# Reshaping a minibinder against ribosome-binding factor A

The target was bacterial ribosome-binding factor A, which helps the small ribosomal subunit mature. None of these binders was made or assayed; all structures and outcomes are predictions.

Target sequence: MRTTRVNELLRAEISELLLREVKDPRVSRGMVTITEVQVSPDLRHAVVYVSHLGTDAERREALEGLKNSAHFLHRELVHRLSLRNVPELVFKFDPSIERGARLAELINQVGAERGEHETA

Starting design, 94 residues: SEEEEEALEEVDELVRLFRENAPKWSGEVRRTLRKLLGALRVLFTRITLEERRAVLAHMKDNIGLRVRYYRGSPREFFERLLRFVEREERRVNQ

This is the structural model for those sequences.
Amino acid sequence: MRTTRVNELLRAEISELLLREVKDPRVSRGMVTITEVQVSPDLRHAVVYVSHLGTDAERREALEGLKNSAHFLHRELVHRLSLRNVPELVFKFDPSIERGARLAELINQVGAERGEHETA
Amino acid sequence: SEEEEEALEEVDELVRLFRENAPKWSGEVRRTLRKLLGALRVLFTRITLEERRAVLAHMKDNIGLRVRYYRGSPREFFERLLRFVEREERRVNQ
Repeated sequence: MRTTRVNELLRAEISELLLREVKDPRVSRGMVTITEVQVSPDLRHAVVYVSHLGTDAERREALEGLKNSAHFLHRELVHRLSLRNVPELVFKFDPSIERGARLAELINQVGAERGEHETA
Repeated sequence: SEEEEEALEEVDELVRLFRENAPKWSGEVRRTLRKLLGALRVLFTRITLEERRAVLAHMKDNIGLRVRYYRGSPREFFERLLRFVEREERRVNQ
């Protein structure tokens, strides 16, 4: 199986597991999306790129929740996939969204500007 | 522009529909949709083309997964959001 196919398989399966099985509220209630998976050349690790359109604090919390879920996710992947070896998961923010601290700030500003008296 | 005003009006309609249906939906659905609708409004602020593409791509992936997961009226609403996002993505990429 080519690494491109393994990358896509892992992306799809991890996305499904995050939605269906991960209970950590920092992950399950956020806007986490898996954008890409890259398996390392030695097949020991897979870098899982995530995007998140929240504040810096929310993004950090989501990353911690993903790290806390990594062992569970790996175990589930071992059970679901017929790969000889399932790589260990390393979570990183997608570079295009990583520079999105401005986007997260704008999202919060738009909400505040429209509803600054909304919940007084 | 006229196209932007029409799209913003559609977002406002989506927000109205969300508010009408939200009491029937789970807390998870409500929280998710509130965040997604907020992100849609960002599209009508001063952001770069690159940022606009990033928001739209993120939303398309996120909503597409949820369309497959949910059933009933939540699914129908996610489907409506997906159609809006796909249309906006086409406009940006023309």

The binder met the target mainly through its second and third helices. On helix 2, K35 and L36 lay against target M31, while A39, R41 and V42 faced the target helix bearing L106, I107 and V110. Helix 3 ran from target L103, across a pair of strands, to target L19 and R20. Midway along it, binder H58 hydrogen-bonded to target S51 and the backbone of M31.

Each candidate was built on the best design so far, the template, and compared with it.

## 1. D61→L and L65→V

On helix 3, D61 rested on target T33, and L65 on target S15 and L19. The candidate scored above the starting design and became the template. L61 reached both T33 and T35 of the target, while V65 kept target S15. Leucine may suit the threonine methyl groups better than a carboxylate does, though the two changes were not separated.

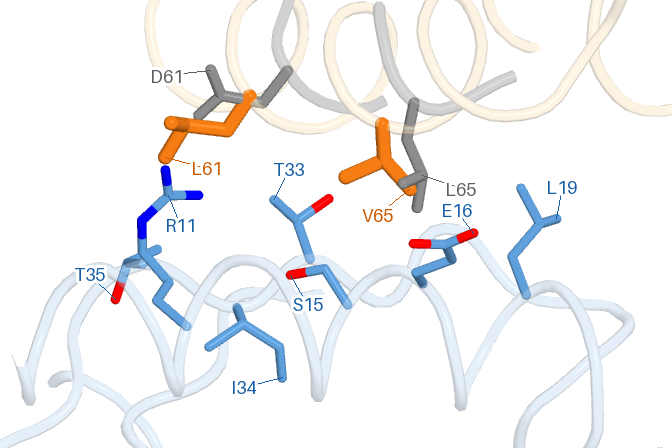
L65→V and D61→L near target S15, L19, T33 and T35, with old side chains gray, new ones orange and target residues blue. Only one of the repeated predictions is pictured each time, with dashes for its possible hydrogen bonds; a bond that most other predictions lack is treated as absent in the text.

## 2. D12→E and A54→G

Neither D12 on helix 1 nor A54 on helix 3 touched the target consistently. This pair scored above the template and was carried forward. E12 stayed out of the interface, and G54 grazed target I97. Binder N62 gained a hydrogen bond to the backbone of target G30, while binder L36 and H58 lost their packing against target M31. These contacts do not readily explain the gain.

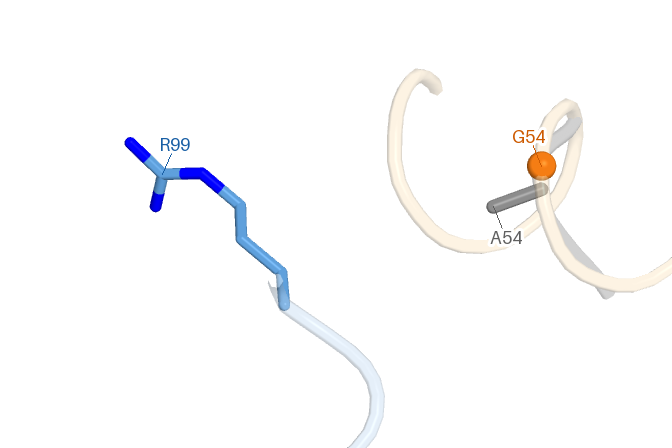
A54→G with target R99.

## 3. L36→R and A57→K

L36 on helix 2 and A57 on helix 3 had no stable partner on the target. With both replaced, the design scored above the template and took its place. R36 lay against target M31, as binder H58 did once more. K57 formed a salt bridge with target D94 and leaned on I97. Lysine plausibly fits there because it offers both a hydrocarbon stem and a charged tip, but either change could have helped.

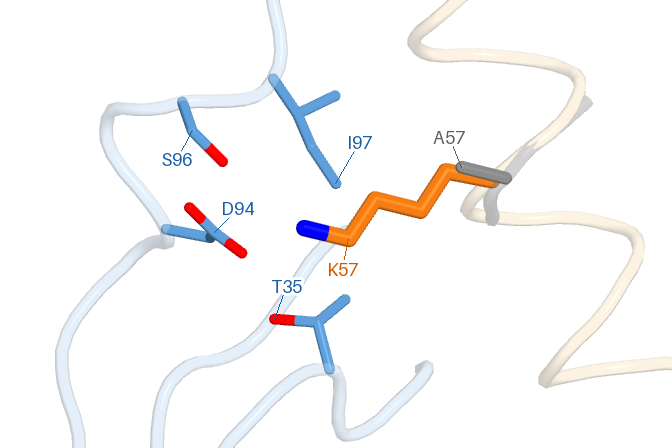
A57→K among target T35, D94, S96 and I97.

## 4. A39→V, R46→G, R53→K and Y69→H

A39 only brushed target M31, and the loop residue R46 hydrogen-bonded through its backbone to target R102. On helix 3, R53 had no regular contact, and Y69 covered target L19 and R20.

Together the changes scored above the template, and all were kept. V39 bridged target M31 and I107, G46 retained only a light touch on target R102, K53 stayed free, and H69 kept the tyrosine's partners. Better filling between two hydrophobic side chains is an attractive explanation, although valine's share was not isolated.

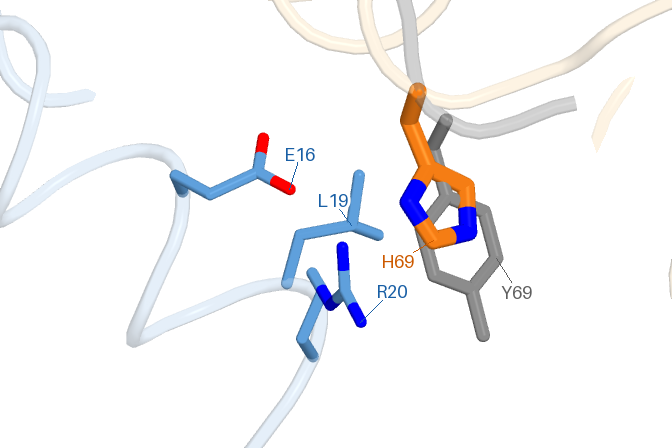
Y69→H beside target E16, L19 and R20.

## 5. R34→Y and H58→A

R34 on helix 2 lay against target R114 and G115. H58 nestled among target M31, T33, S51 and L53, hydrogen-bonding to the M31 backbone and to T33 and S51. The result scored far below the template. Y34 still met target R114, now with E116, but A58 scarcely reached target T33 and S51. Losing the ring and its hydrogen bonds was probably the larger cost.

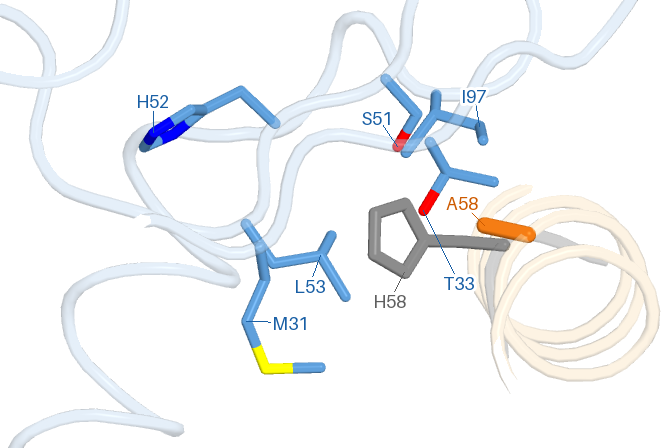
H58→A among target M31, T33, S51 and L53.

## 6. R41→K, E50→L, H58→Y and L61→I

R41 had no persistent contact by now, E50 on helix 3 touched target E98, H58 occupied its site at target T33 and S51, and L61 rested on target T35. The candidate scored far below the template.

K41 sat near the like charge of target R114, L50 lost contact, and I61 covered target T33 and T35. Y58 preserved most of the histidine's interactions and added target I97, but lost the hydrogen bond to target S51. That bond may matter more than extra packing, though the other changes cloud the comparison.

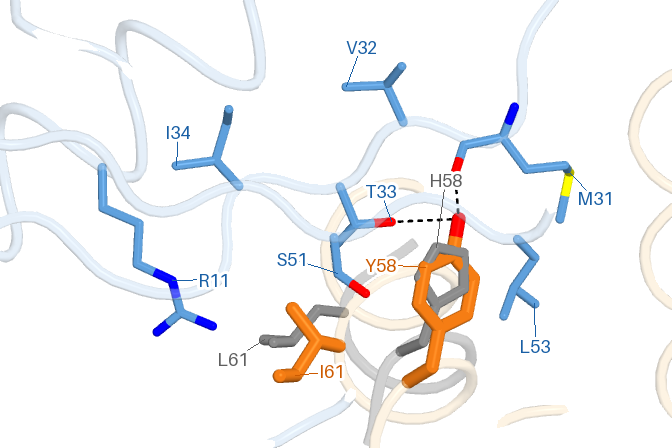
H58→Y and L61→I near target M31, T33, S51 and L53.

## 7. E50→D and N62→D

E50 touched target E98, and N62, a turn beyond H58, hydrogen-bonded to target T33. Scoring about level with the template, this candidate was not adopted. D50 stayed against the like-charged target E98, while D62 lost the hydrogen bond and merely skimmed target M31, V32 and T33. That bond therefore seemed dispensable.

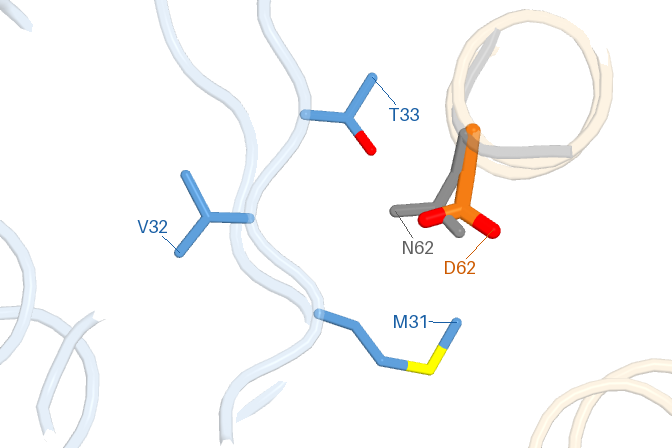
N62→D beside target M31, V32 and T33.

## 8. H58→F and N62→W

Both old residues hydrogen-bonded to target T33, and H58 also to target M31 and S51. The aromatic pair scored far below the template. F58 filled much the same site without any of those bonds, and W62 made only glancing contact. A phenyl ring lacks histidine's donor and acceptor nitrogens, so packing alone was apparently insufficient, although the bulky tryptophan may also have hurt.

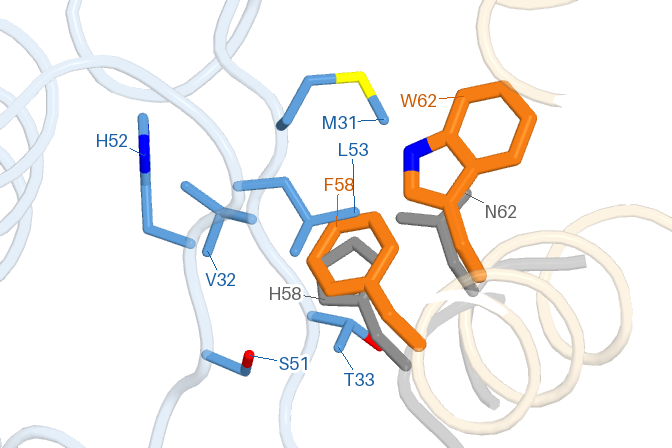
H58→F and N62→W near target M31, V32, T33 and S51.

## 9. V39→A, H58→E, L61→I and H69→K

V39 bridged target M31 and I107, H58 held its hydrogen-bond network, L61 touched target T35, and H69 lay on target L19 and R20. This combination scored far below the template. The binder could not be placed reliably, so no new contacts can be described. Burying a carboxylate at position 58 and thinning the packing at 39 are both plausible causes.

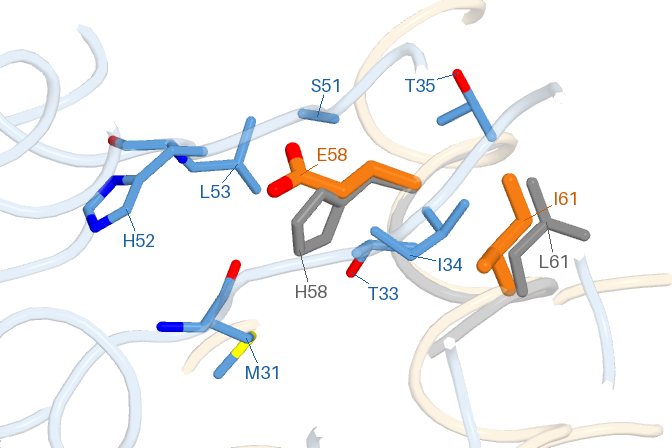
H58→E and L61→I, laid onto the template's pose, near target M31, T33, T35 and S51.

## 10. G38→I and V65→H

G38 on helix 2 just reached target V110, and V65 sat against target S15 and L19. The larger side chains scored below the template. I38 met target I107, V110 and G111, and H65 traded target L19 for hydrogen bonds to E16. However, binder K35 and V39 both lost their packing on target M31, suggesting that the new contacts came at the expense of more useful ones.

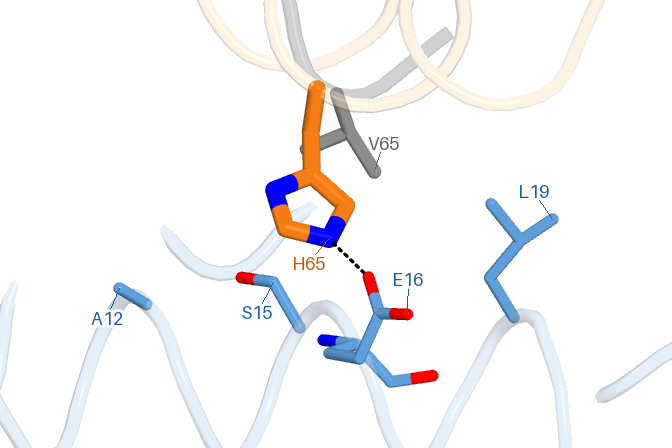
V65→H beside target A12, S15, E16 and L19.

## 11. K35→M and E51→Q

K35 lay on target M31 and hydrogen-bonded to the backbone of target R29, while E51 touched target E98 and L103. The neutral replacements scored about the same as the template, which stayed. M35 lost the hydrogen bond, but both new residues kept their packing partners. Shape may count for more than the original charges here.

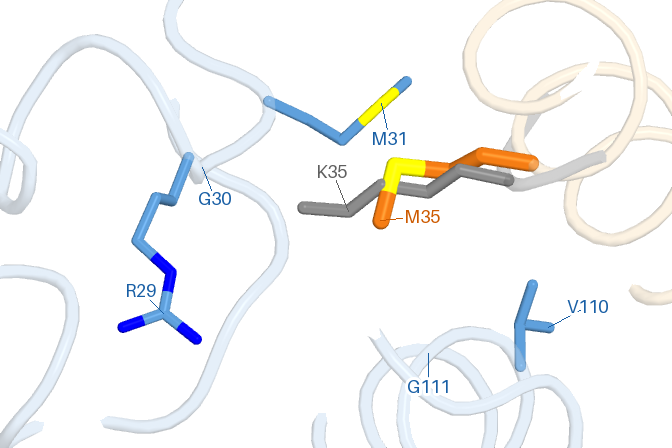
K35→M near target R29, G30 and M31.

## 12. R41→E and T45→L

R41 lacked a steady partner, and the loop residue T45 lightly touched target R102 and L106. The candidate scored roughly even with the template and was set aside. E41 grazed target V110, L45 settled on target L106, and the backbones of L45 and G46 hydrogen-bonded to target R102. Why these additions brought no gain is unclear.

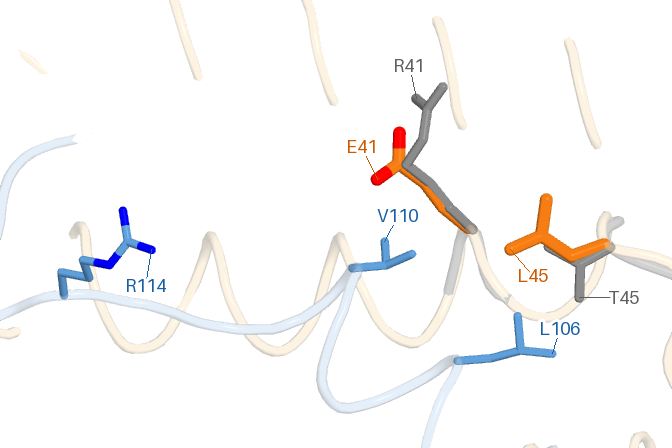
T45→L and R41→E with target L106, V110 and R114.

## 13. V42→A and K57→G

V42 sat on target L106 and I107, while K57 engaged target D94, S96 and I97. Trimming both gave a design that scored far below the template. A42 kept only target I107, and G57 lost the salt bridge, hydrogen bond and packing that lysine had supplied. Either loss could be responsible, and glycine may also have loosened helix 3.

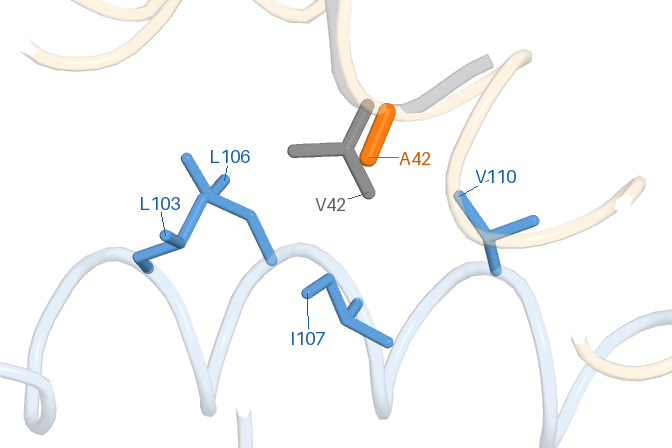
V42→A facing target L103, L106, I107 and V110.

## 14. R36→L and E51→R

R36 lay against target M31, and E51 against target E98 and L103. This pair scored far below the template. L36 still touched target M31. R51 formed a salt bridge with target E98 but left L103, and binder R34, E50 and M59 also lost contacts. The new ion pair probably could not make up for the lost packing.

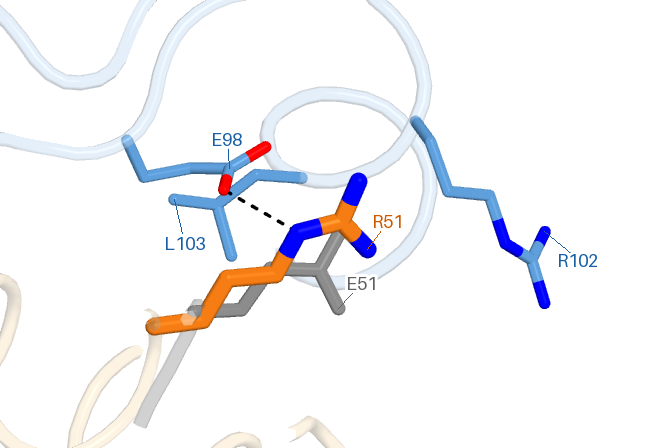
E51→R near target E98, R102 and L103.

## 15. K57→S and H58→E

K57 paired with target D94, and its neighbour H58 bonded to target M31, T33 and S51. With both changed, the design scored far below the template. As with the other candidate carrying E58, no trustworthy pose emerged. Glutamate may be poorly tolerated beside target M31 and L53, though serine also removed the lysine's reach and charge.

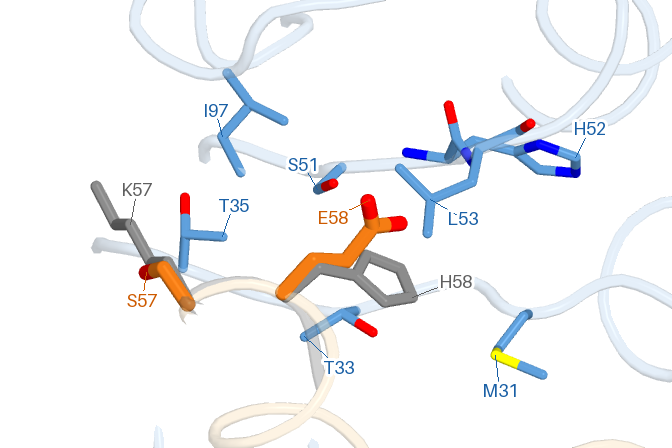
H58→E and K57→S, laid onto the template's pose, near target M31, T33, S51 and I97.

## 16. R36→L and V42→W

R36 touched target M31, and V42 fitted against target L106 and I107. The candidate scored far below the template. L36 kept target M31, but W42 left target L106 to lie on G100, L103, A104 and I107. The binder shifted, and its V39 came away from target M31. The indole was probably too large for the valine's site, although R36→L was never tested alone.

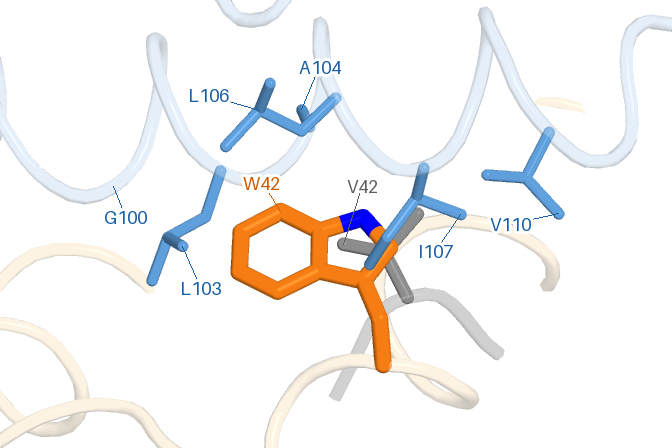
V42→W against target G100, L103, A104, L106 and I107.

## 17. V39→Y and N62→Q

V39 spanned target M31 and I107, and N62 hydrogen-bonded to target T33. These changes scored far below the template. Y39 kept both partners, while Q62 retained its bond and added one to the backbone of target V32. Binder K57 lost its hydrogen bond to target S96, but the contacts hardly explain so large a drop. Crowding by tyrosine is one possibility.

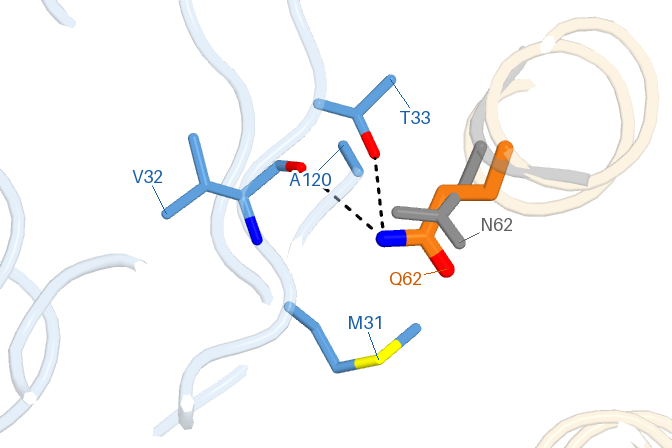
N62→Q beside target M31, V32 and T33.

## What the target wants

Candidate 4 was the best design overall. It scored far above the start, and its interface was predicted with confidence.

Final sequence: SEEEEEALEEVEELVRLFRENAPKWSGEVRRTLRKRLGVLRVLFTGITLEERKGVLKHMKLNIGVRVRHYRGSPREFFERLLRFVEREERRVNQ

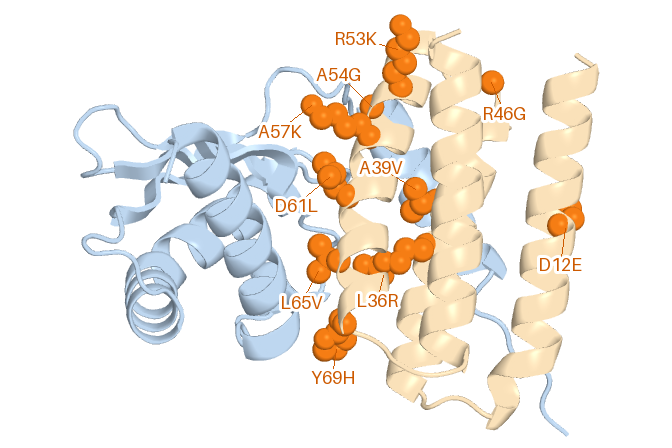
The final complex, with the target pale blue, the binder pale orange and side chains that differ from the start as orange spheres.

Above all, the predictions favor histidine at binder position 58, where it packs among target M31, T33, S51 and L53 while making hydrogen bonds. Every candidate with alanine, tyrosine, phenylalanine or glutamate there scored far below the template, though always alongside other changes.

Around that centre, they favor compact hydrophobic residues: valines at binder positions 39 and 42 for target M31, L106 and I107, leucine at 61 for target T35, and valine at 65 for target S15 and L19. Lysine at 57 appears to suit target D94 and I97, and glutamate or glutamine at 51 maintains contact with target L103. Binder positions 35, 41 and 45 looked more forgiving.

The predictions argue against large aromatics at 39 and 42, trimming 42 and 57 together, and adding bulk at 38 and 65 together. An extra hydrogen bond or salt bridge appeared a poor trade whenever it cost packing on target M31 or L103.